# Mutating a nanobody against a DinB family protein

The nanobody in this study covered a patch of a DinB family protein from Bacteroidota where helices, loops and short strands meet. The surface is rich in aromatic side chains, with charged residues and exposed backbone among them. All structures and binding outcomes here are computer predictions, not measurements.

Target: MNNLLKFQYQLVKESRAVVLRYLELQVQDDLLKGVDTFNGKSIAFMMVHVANTYIAWVGNFALAMQRPYYTESEFTMVAQLRTIFKDVDLIMEQFITGFATDTMRAVKGYKWADQYIETDAYSIFTHVLTHEFHHKGQIMTMGRLLGHTPPDTDVMRF

Starting nanobody: QVQLQESGGGLVQAGGSLRLSCAASGRTSSIALMGWFRQAPGKEREFVTAIAWSDGSTNYADSVKGRFTISRDNAKNTAYLQMNSLKPEDTAVYYCAGNRNFFVRERTDLDYWGQGTQVTVSS

A model of the two together, with the target as the first chain:
């Protein structure tokens, strides 16, 4: 199980590298432009939201790290986005290693300070990975709407 | 770190409205979640509503859905609770609360609490 989680996250990182290169080389300053069909949100906003979701579910919920969240308006360049995702990668490394022998170990708490949640490390891992890919689709659409034809960002890129 | 100050409580007739405010000061960048709990005489403190600071998504207790609305003003680090169609059973001390984590281990174990403001709804 631990080798599978590590392998899956490596594939996610490789796809994210393609996204980050696209943002740096093609999207550029449009990274910060609001997109009307996304309630005026920018690509930068969406990227930071993805990072914060890893922090919330993995860092703070599963690992009890008490990490502060990033504020979207503070991130205006791709180099800054690369830095916060390096931080996310370190959190994910600790998580995969910490659950290596028991991916079904229960994680319990209250979402919203109200809704009881009982789940496990594998479900949390699946959630954050699929959440990133959900928003990756939105980010690629936003780039196209801003006039920047996106690359192939699938896990299997041939 | 973070100090929370409520305002806007008072006495109102059934069917009326009140608006509560909760101003956060200090290291407010650490707040992930803000909301309100309430405690009626002789009862345990209960969840009313919360708002996620990052994206503005909300959650409401069933007893207040459709009547109460939480909102935020990020520039002022302030959350607002609009309470409409108030009922006598809404009478309670309302506490603003905030948390560094979106998740808590025990239901009322939040990092930051205000002093509370009395809301009294007369029949």
């Amino acid at each position: 199980m631990n080798n599978l989680l590590k392998f899956q996250y490596q594939l996610v990182k490789e796809s994210r590298a393609v996204v980050l290169r696209y943002l740096e080389l093609q999207v550029q300053d449009d990274l910060l432009k609001g997109v009307d069909t996304f309630n005026g949100k920018s690509i930068a906003f969406m990227m930071v939201h993805v990072a914060n979701t890893y922090i919330a579910w993995v860092g703070n919920f599963a690992l009890a790290m008490q990490r502060p969240y990033y504020t979207e308006s503070e991130f205006t360049m791709v180099a800054q986005l690369r830095t916060i995702f390096k931080d996310v990668d370190l959190i994910m490394e600790q998580f995969i290693t910490g659950f290596a022998t028991d991916t079904m170990r229960a994680v319990k708490g209250y979402k919203w300070a109200d809704q009881y949640i009982e789940t496990d490390a594998y479900s949390i891992f699946t959630h954050v990975l699929t959440h990133e890919f959900h928003h990756k689709g939105q980010i690629m659409t936003m780039g196209r709407l801003l006039g920047h034809t996106p690359p192939d960002t699938d896990v299997m890129r041939f | 770190q973070v100090q929370l100050q409520e305002s806007g409580g008072g006495l109102v007739q059934a069917g009326g409205s009140l608006r509560l405010s909760c101003a956060a000061s200090g290291r407010t960048s650490s707040i992930a979640l803000m909301g309100w709990f309430r405690q009626a005489p002789g009862k345990e403190r209960e969840f009313v509503t919360a708002i996620a600071w990052s994206d503005g998504s909300t959650n409401y207790a069933d007893s207040v859905k459709g009547r109460f609305t939480i909102s935020r003003d990020n520039a002022k680090n302030t959350a607002y609770l609009q309470m409409n169609s108030l009922k006598p059973e809404d009478t309670a001390v309302y506490y603003c609360a905030g948390n560094r984590n979106f998740f808590v281990r025990e239901r009322t174990d939040l990092d930051y609490w205000g002093q509370g403001t009395q809301v009294t709804v007369s029949s």

Numbering runs sequentially along each chain, with no antibody scheme. In the starting model, CDR1 and CDR2 met the target's W112, CDR1 also touched its Y69, and CDR3 ran along its Y110–D114 stretch. Mutations are always in the nanobody. Each variant was built on and compared with the best design so far, called the reference.

## 1. D55W and R107N

D55W in CDR2 with R107N in CDR3 was predicted to be advantageous, and this variant became the reference. D55 had only grazed target H49, whereas the tryptophan lay against K41, F45, M46, H49 and H135, a patch suited to a broad ring. N107 still touched target Y110 but gave up arginine's salt bridge and hydrogen bond to D114. The nanobody's S54 and N101 gained hydrogen bonds to E72 and Y69, respectively. The new packing probably outweighed the lost charge pair.

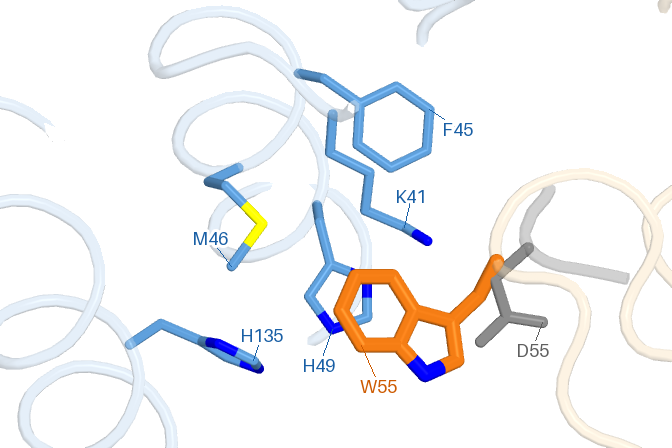
D55W beside target K41, F45, M46, H49 and H135, with the old side chain gray, the new one orange and target residues blue. Throughout, dashed lines are the polar contacts of just the one model drawn; the text goes by what most predictions agree on, which may be fewer bonds.

## 2. N101V, F102Y and F103A

The CDR3 mutations N101V, F102Y and F103A ranked far lower, and no reliable binding pose emerged. Valine could not reproduce N101's hydrogen bond to target Y69, and F102 had made only light contacts. Alanine removed the F103 ring from among target A56, W57, F61 and K111, a plausible cause that this variant did not isolate.

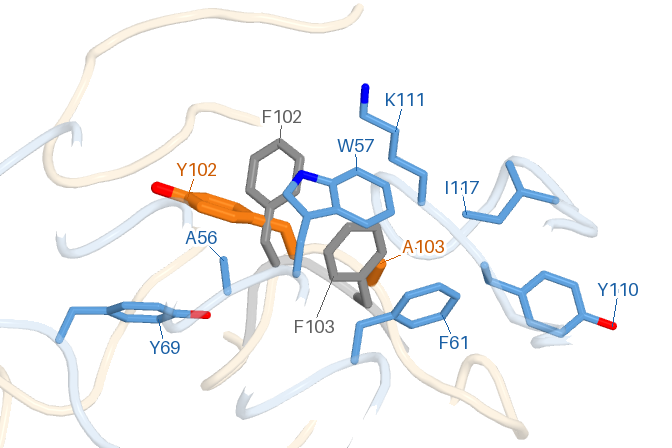
F102Y and F103A near target A56, W57, F61, Y69 and K111.

## 3. S57I and F102Y

Pairing S57I in CDR2 with F102Y had a negative predicted effect. Isoleucine rested on target W112 as serine had. Y102 made firmer contacts than phenylalanine, touching target A56 and Y69 and forming a backbone hydrogen bond with W112. These contacts did not explain the decline.

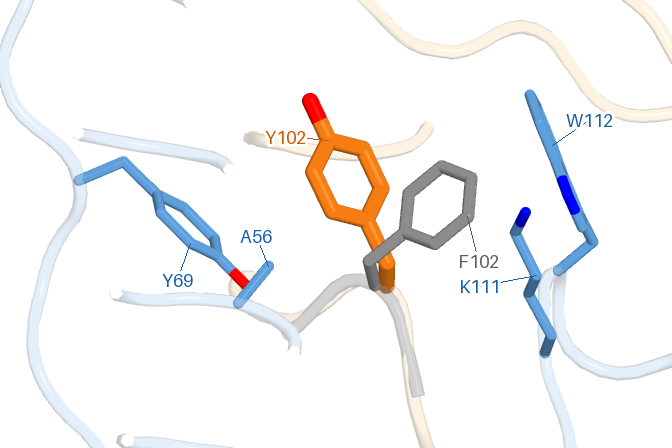
F102Y among target A56, Y69, K111 and W112.

## 4. W55D, N99S and N107R

Reverting with W55D and N107R, while adding N99S in CDR3, was predicted to be harmful. R107 recovered its salt bridge to target D114, but D55 merely brushed F45, and the hydrogen bonds to E72 and Y69 disappeared. Neither residue at nanobody position 99 held a steady contact, so the result supported tryptophan as the source of the earlier gain.

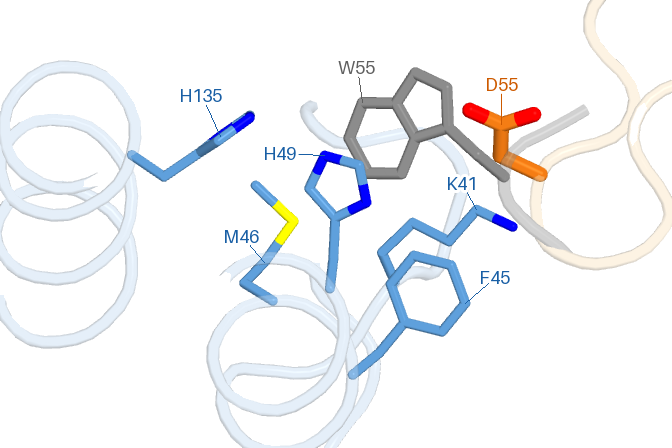
W55D beside target K41, F45, M46, H49 and H135.

## 5. F102L and R105V

F102L and R105V, both in CDR3, were predicted to be tolerated, ranking about level with the reference, which stayed in place. Leucine sat against target Y69 and W112, and its backbone hydrogen-bonded to both, suggesting that a ring was optional here. R105 had only skimmed the target in this reference, so valine had little to replace.

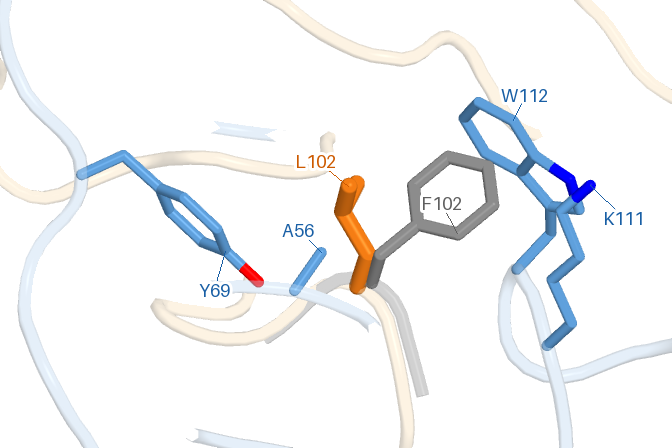
F102L with target A56, Y69, K111 and W112.

## 6. F103Y and E106L

The predicted effect of F103Y with E106L, also in CDR3, was strongly negative, leaving no trustworthy pose. E106 had made just a glancing contact with target Y110, while F103 had nestled against A56, W57, F61 and K111. Tyrosine's hydroxyl may have lacked room or a partner in that largely nonpolar pocket, though the leucine could also have contributed.

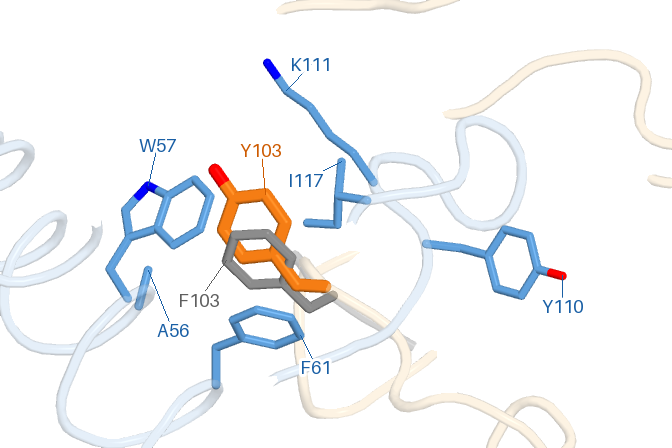
F103Y at target A56, W57, F61, K111 and I117.

## 7. N99R, V104A and T108Y

Together, N99R, V104A and T108Y in CDR3 ranked higher and were carried forward as the new reference. T108 had no lasting contact, but Y108 lay against target D114 and made a backbone hydrogen bond with A113. A104 kept valine's backbone bond to target Y110, an interaction that needs no large side chain, and R99 lightly touched Y110 and A113.

Elsewhere, the nanobody's F103 reached I117, and its N101 switched hydrogen-bond partners from Y69 to N60. A better-seated loop may explain the gain, but no single mutation could be credited.

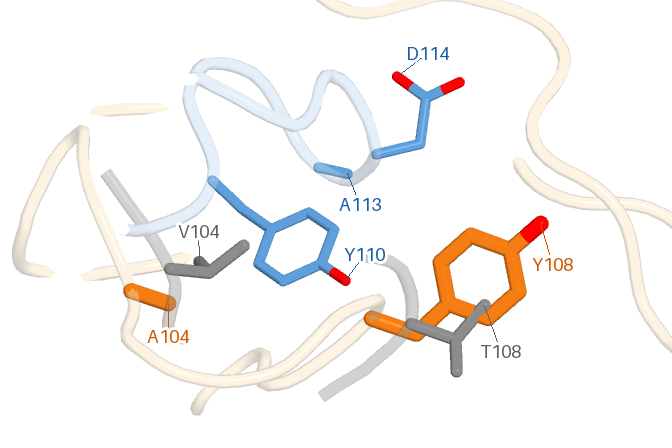
V104A and T108Y along target Y110, A113 and D114.

## 8. A32F and F103E

A32F in CDR1 plus F103E was predicted to be severely damaging, and the model could not place the nanobody with confidence. Glutamate put a charge where a ring had met target W57, F61 and I117, and burying a charge is usually costly. Phenylalanine may also have crowded the spot where the small A32 touched target Y69.

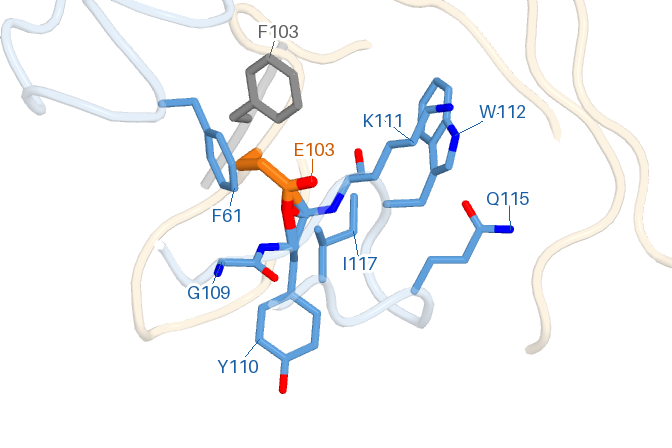
F103E near target F61, Y110, K111 and I117.

## 9. R100I and R105I

Replacing CDR3 arginines through R100I and R105I ranked much lower. Position 100 stayed in faint contact with target Y69. In this reference, however, R105 hydrogen-bonded to the backbone of target F61 and K108, which isoleucine's side chain cannot do, and I105 only grazed G109. Those bonds had been absent when valine was tolerated in variant 5, so the arginine's value may have depended on how the loop sat.

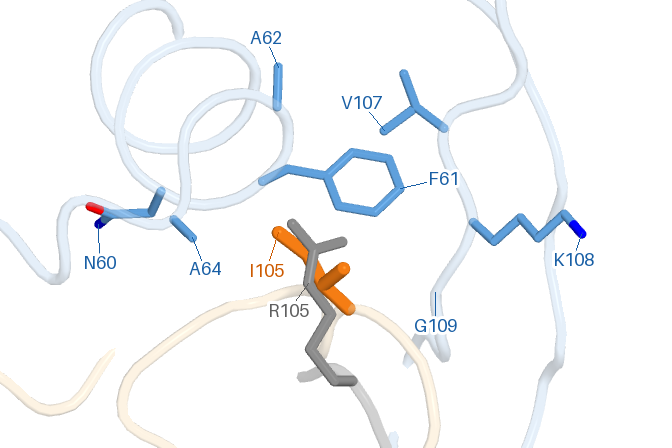
R105I near target F61, K108 and G109.

## 10. L33R and R105E

L33R in CDR1 and R105E were predicted to be very harmful, with no dependable pose. The first swapped a nonpolar contact with target W112 for a charged side chain. The second removed the hydrogen-bond donor serving the backbone of target F61 and K108, whose carbonyl oxygens would tend to repel glutamate. Either could have been responsible.

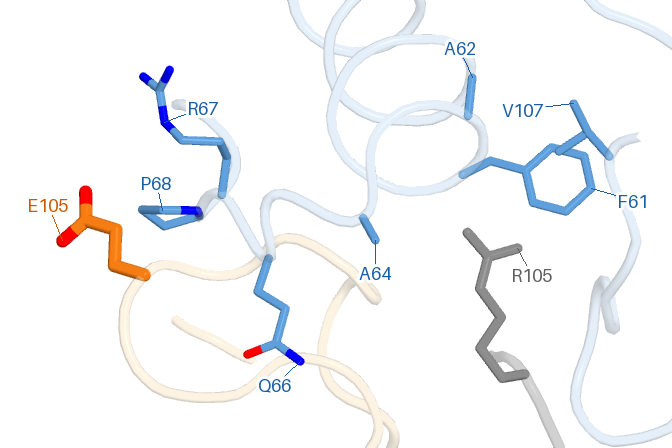
R105E laid onto the earlier design's pose, near target F61, A62, A64 and V107.

## 11. L33I and F103M

The variant carrying L33I and F103M ranked lower. Isoleucine maintained the contact with target W112, and methionine occupied phenylalanine's pocket but did not reach I117. The nanobody's Y108 also lost its backbone bond to A113. A flexible chain may have filled this aromatic site less snugly than a flat ring.

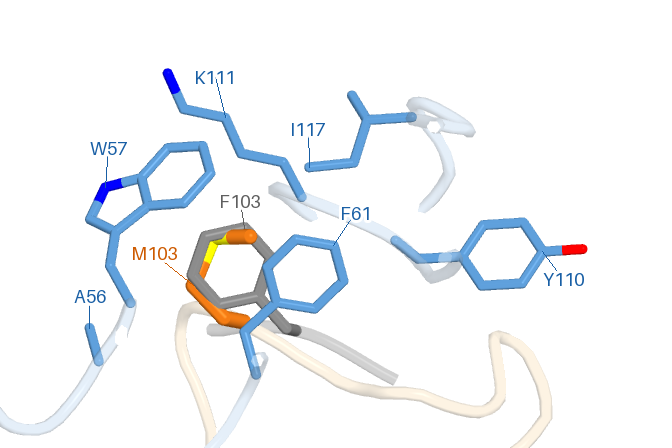
F103M among target A56, W57, F61, K111 and I117.

## 12. I51L, R99Y and F103L

For I51L in CDR2 combined with R99Y and F103L, the predicted effect was negative. Position 51 remained at the fringe of target W112, and Y99 rested on A113. Leucine at 103, like methionine, kept the main pocket contacts but missed I117. The nanobody gained hydrogen bonds to target Y69 and W112 while losing those to N60, K108 and A113. Again, nonpolar character alone seemed insufficient at 103, though the other mutations clouded that inference.

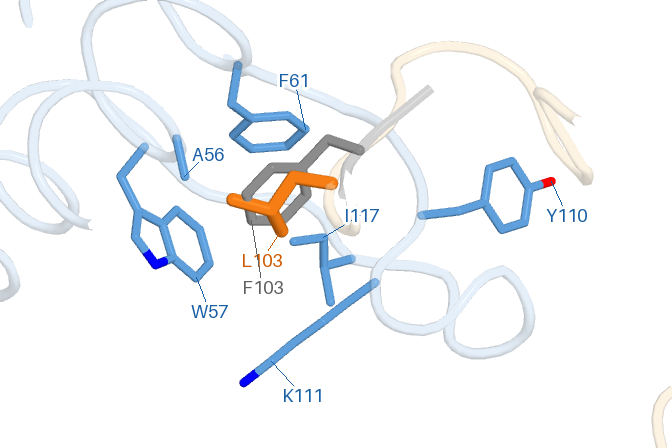
F103L among target A56, W57, F61, K111 and I117.

## 13. S54N and L110I

S54N in CDR2 and L110I in CDR3 were predicted to be damaging. The longer asparagine lost serine's hydrogen bond to target E72, and isoleucine, branched nearer the backbone, loosened leucine's contact with A113. The nanobody's F37 and F103 also lost touch with A113 and I117, respectively. Both sites may be sensitive to shape, even when the chemistry is similar.

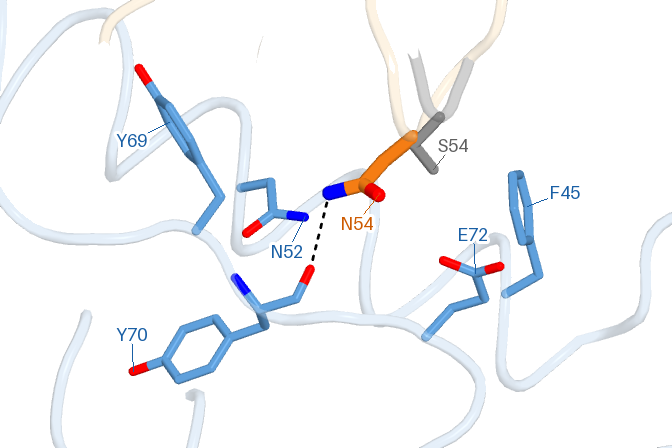
S54N beside target F45, Y70 and E72.

## 14. S54T, R99K and F102W

Introducing S54T, R99K and F102W produced a lower-ranking variant. Threonine's hydroxyl preserved the bond to target E72, while K99 lost arginine's light contacts. W102 kept its backbone bond to target Y69 but leaned on A56 and Y69 instead of K111 and W112, and the nanobody's F103 slipped from I117. The larger ring may have unsettled the loop.

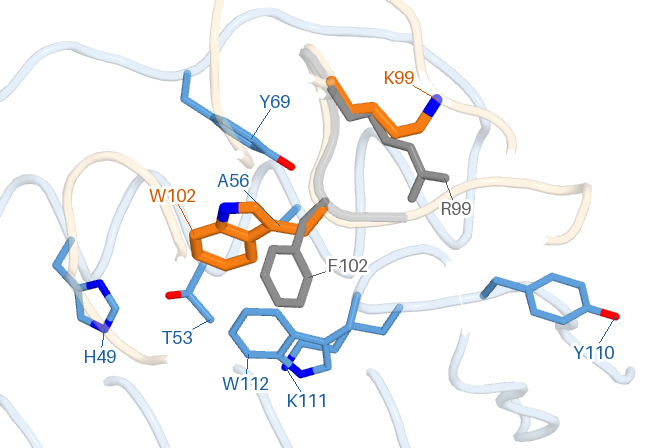
F102W and R99K with target A56, Y69, Y110, K111 and W112.

## 15. A52V and W55N

The CDR2 pair A52V and W55N had a sharply negative predicted effect and yielded no convincing pose. Asparagine was too small to cover tryptophan's patch around target F45, M46 and H49. Yet earlier designs with aspartate there had still docked, so extra bulk at position 52, against target W112, may have added to the damage.

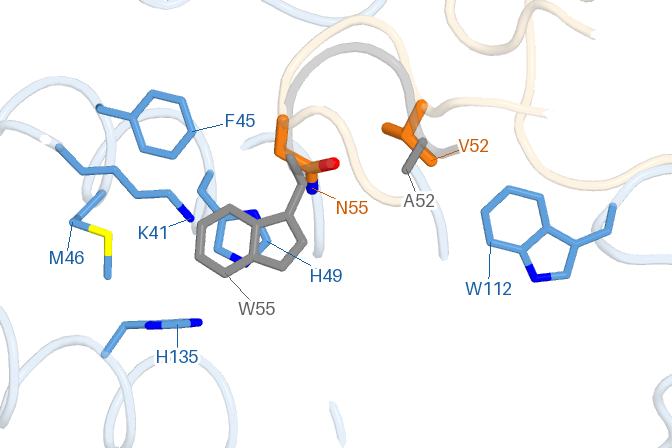
W55N and A52V with target K41, F45, M46, H49, W112 and H135.

## 16. A32M, L33F and F102Y

A32M, L33F and F102Y ranked far lower, and the nanobody shifted on the target. F33 retained leucine's contact with target W112, but M32 extended beyond Y69 to A56, and Y102 moved from K111 and W112 toward A56 and W57. Despite new backbone bonds to Y69, the nanobody's F37, F47 and N59 lost their contacts along target W112–D114. Larger side chains at 32 and 102, both reaching A56, may have levered it out of place.

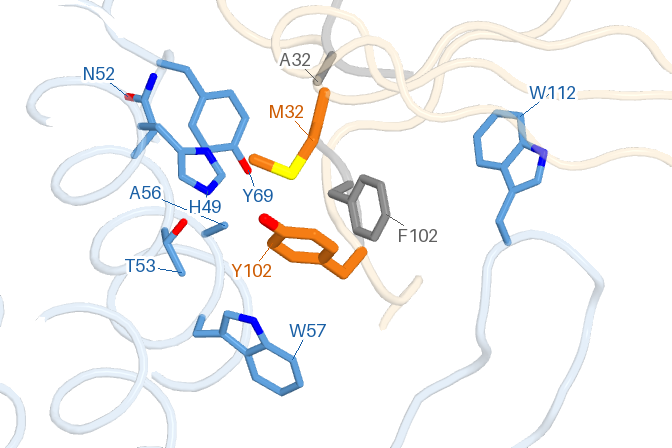
F102Y and A32M near target A56, W57, Y69 and W112.

## 17. L33F, S57N and Y108T

L33F with S57N and Y108T was predicted to be harmless but no advance, so the reference was kept. F33 touched target A113 as well as W112, and N57 sat closer against W112 than serine had. T108 traded tyrosine's backbone bond and D114 contact for packing against target Y110 and A113. Gains and losses may have cancelled, and F33 evidently could be accommodated.

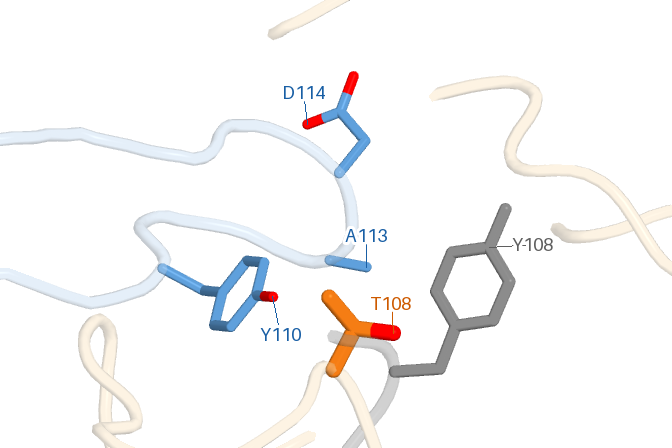
Y108T next to target Y110, A113 and D114.

## 18. L33F and N107R

L33F paired with N107R was predicted to be helpful, making this variant the reference. The F33 ring lay on target W112, and R107 restored the salt bridge to D114 while still touching Y110, this time with W55 in place. The nanobody's N101 switched back from N60 to Y69, and its F102 gained a backbone bond with W112, although F37 and F103 lost their contacts with A113 and I117. The charge pair was a plausible contributor, but neither mutation was tested alone.

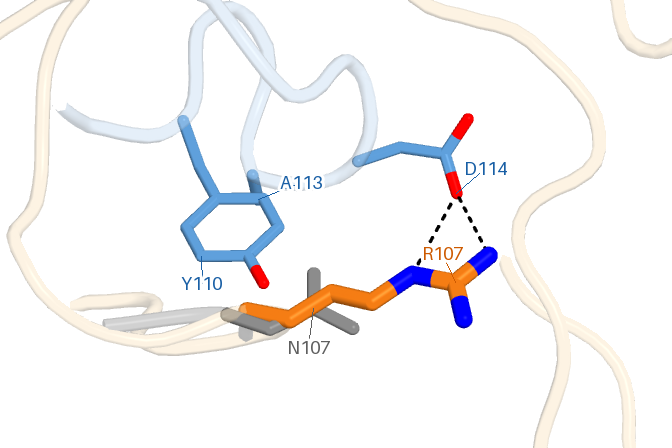
N107R with target Y110, A113 and D114.

## What this target wants from a binder

Variant 18 was the best overall, with a confidently modelled interface and a ranking far above the start. It carried L33F, D55W, N99R, V104A and T108Y, with position 107 back at arginine.

Final nanobody: QVQLQESGGGLVQAGGSLRLSCAASGRTSSIAFMGWFRQAPGKEREFVTAIAWSWGSTNYADSVKGRFTISRDNAKNTAYLQMNSLKPEDTAVYYCAGRRNFFARERYDLDYWGQGTQVTVSS

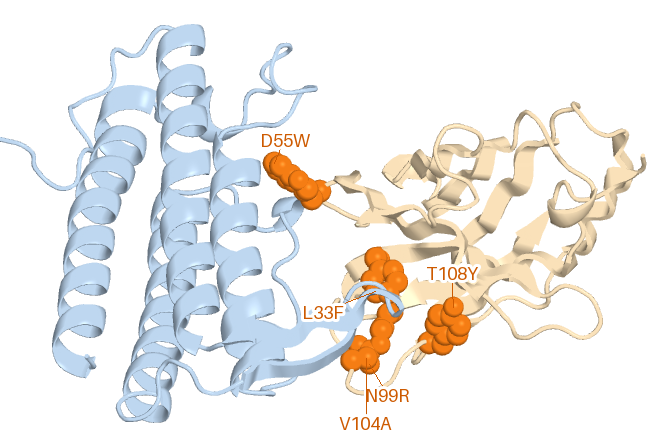
The final complex, with the target pale blue, the nanobody pale orange and side chains that differ from the start as orange spheres.

The predictions favored two aromatic anchors on the nanobody: tryptophan at 55 over the target's F45, M46 and H49, and phenylalanine at 103 against its A56, W57 and F61. Every variant that replaced either ranked lower, though always alongside other mutations.

Around target W112, they favored phenylalanine or leucine at nanobody position 33 and alanine at 52. The preferred polar contacts were serine 54 to target E72, asparagine 101 to Y69 or N60, and arginine 107 to D114. CDR3 also used its backbone, through positions 102, 104 and 108, to bond with the target's Y110–A113 stretch. The best design had phenylalanine, alanine and tyrosine there, plus leucine 110 against target A113.

The modelled results argued against extra bulk at nanobody positions 32 and 52, tyrosine or tryptophan at 102, charge at 33 or 103, and removing arginine 105 when it bonds to the target's backbone.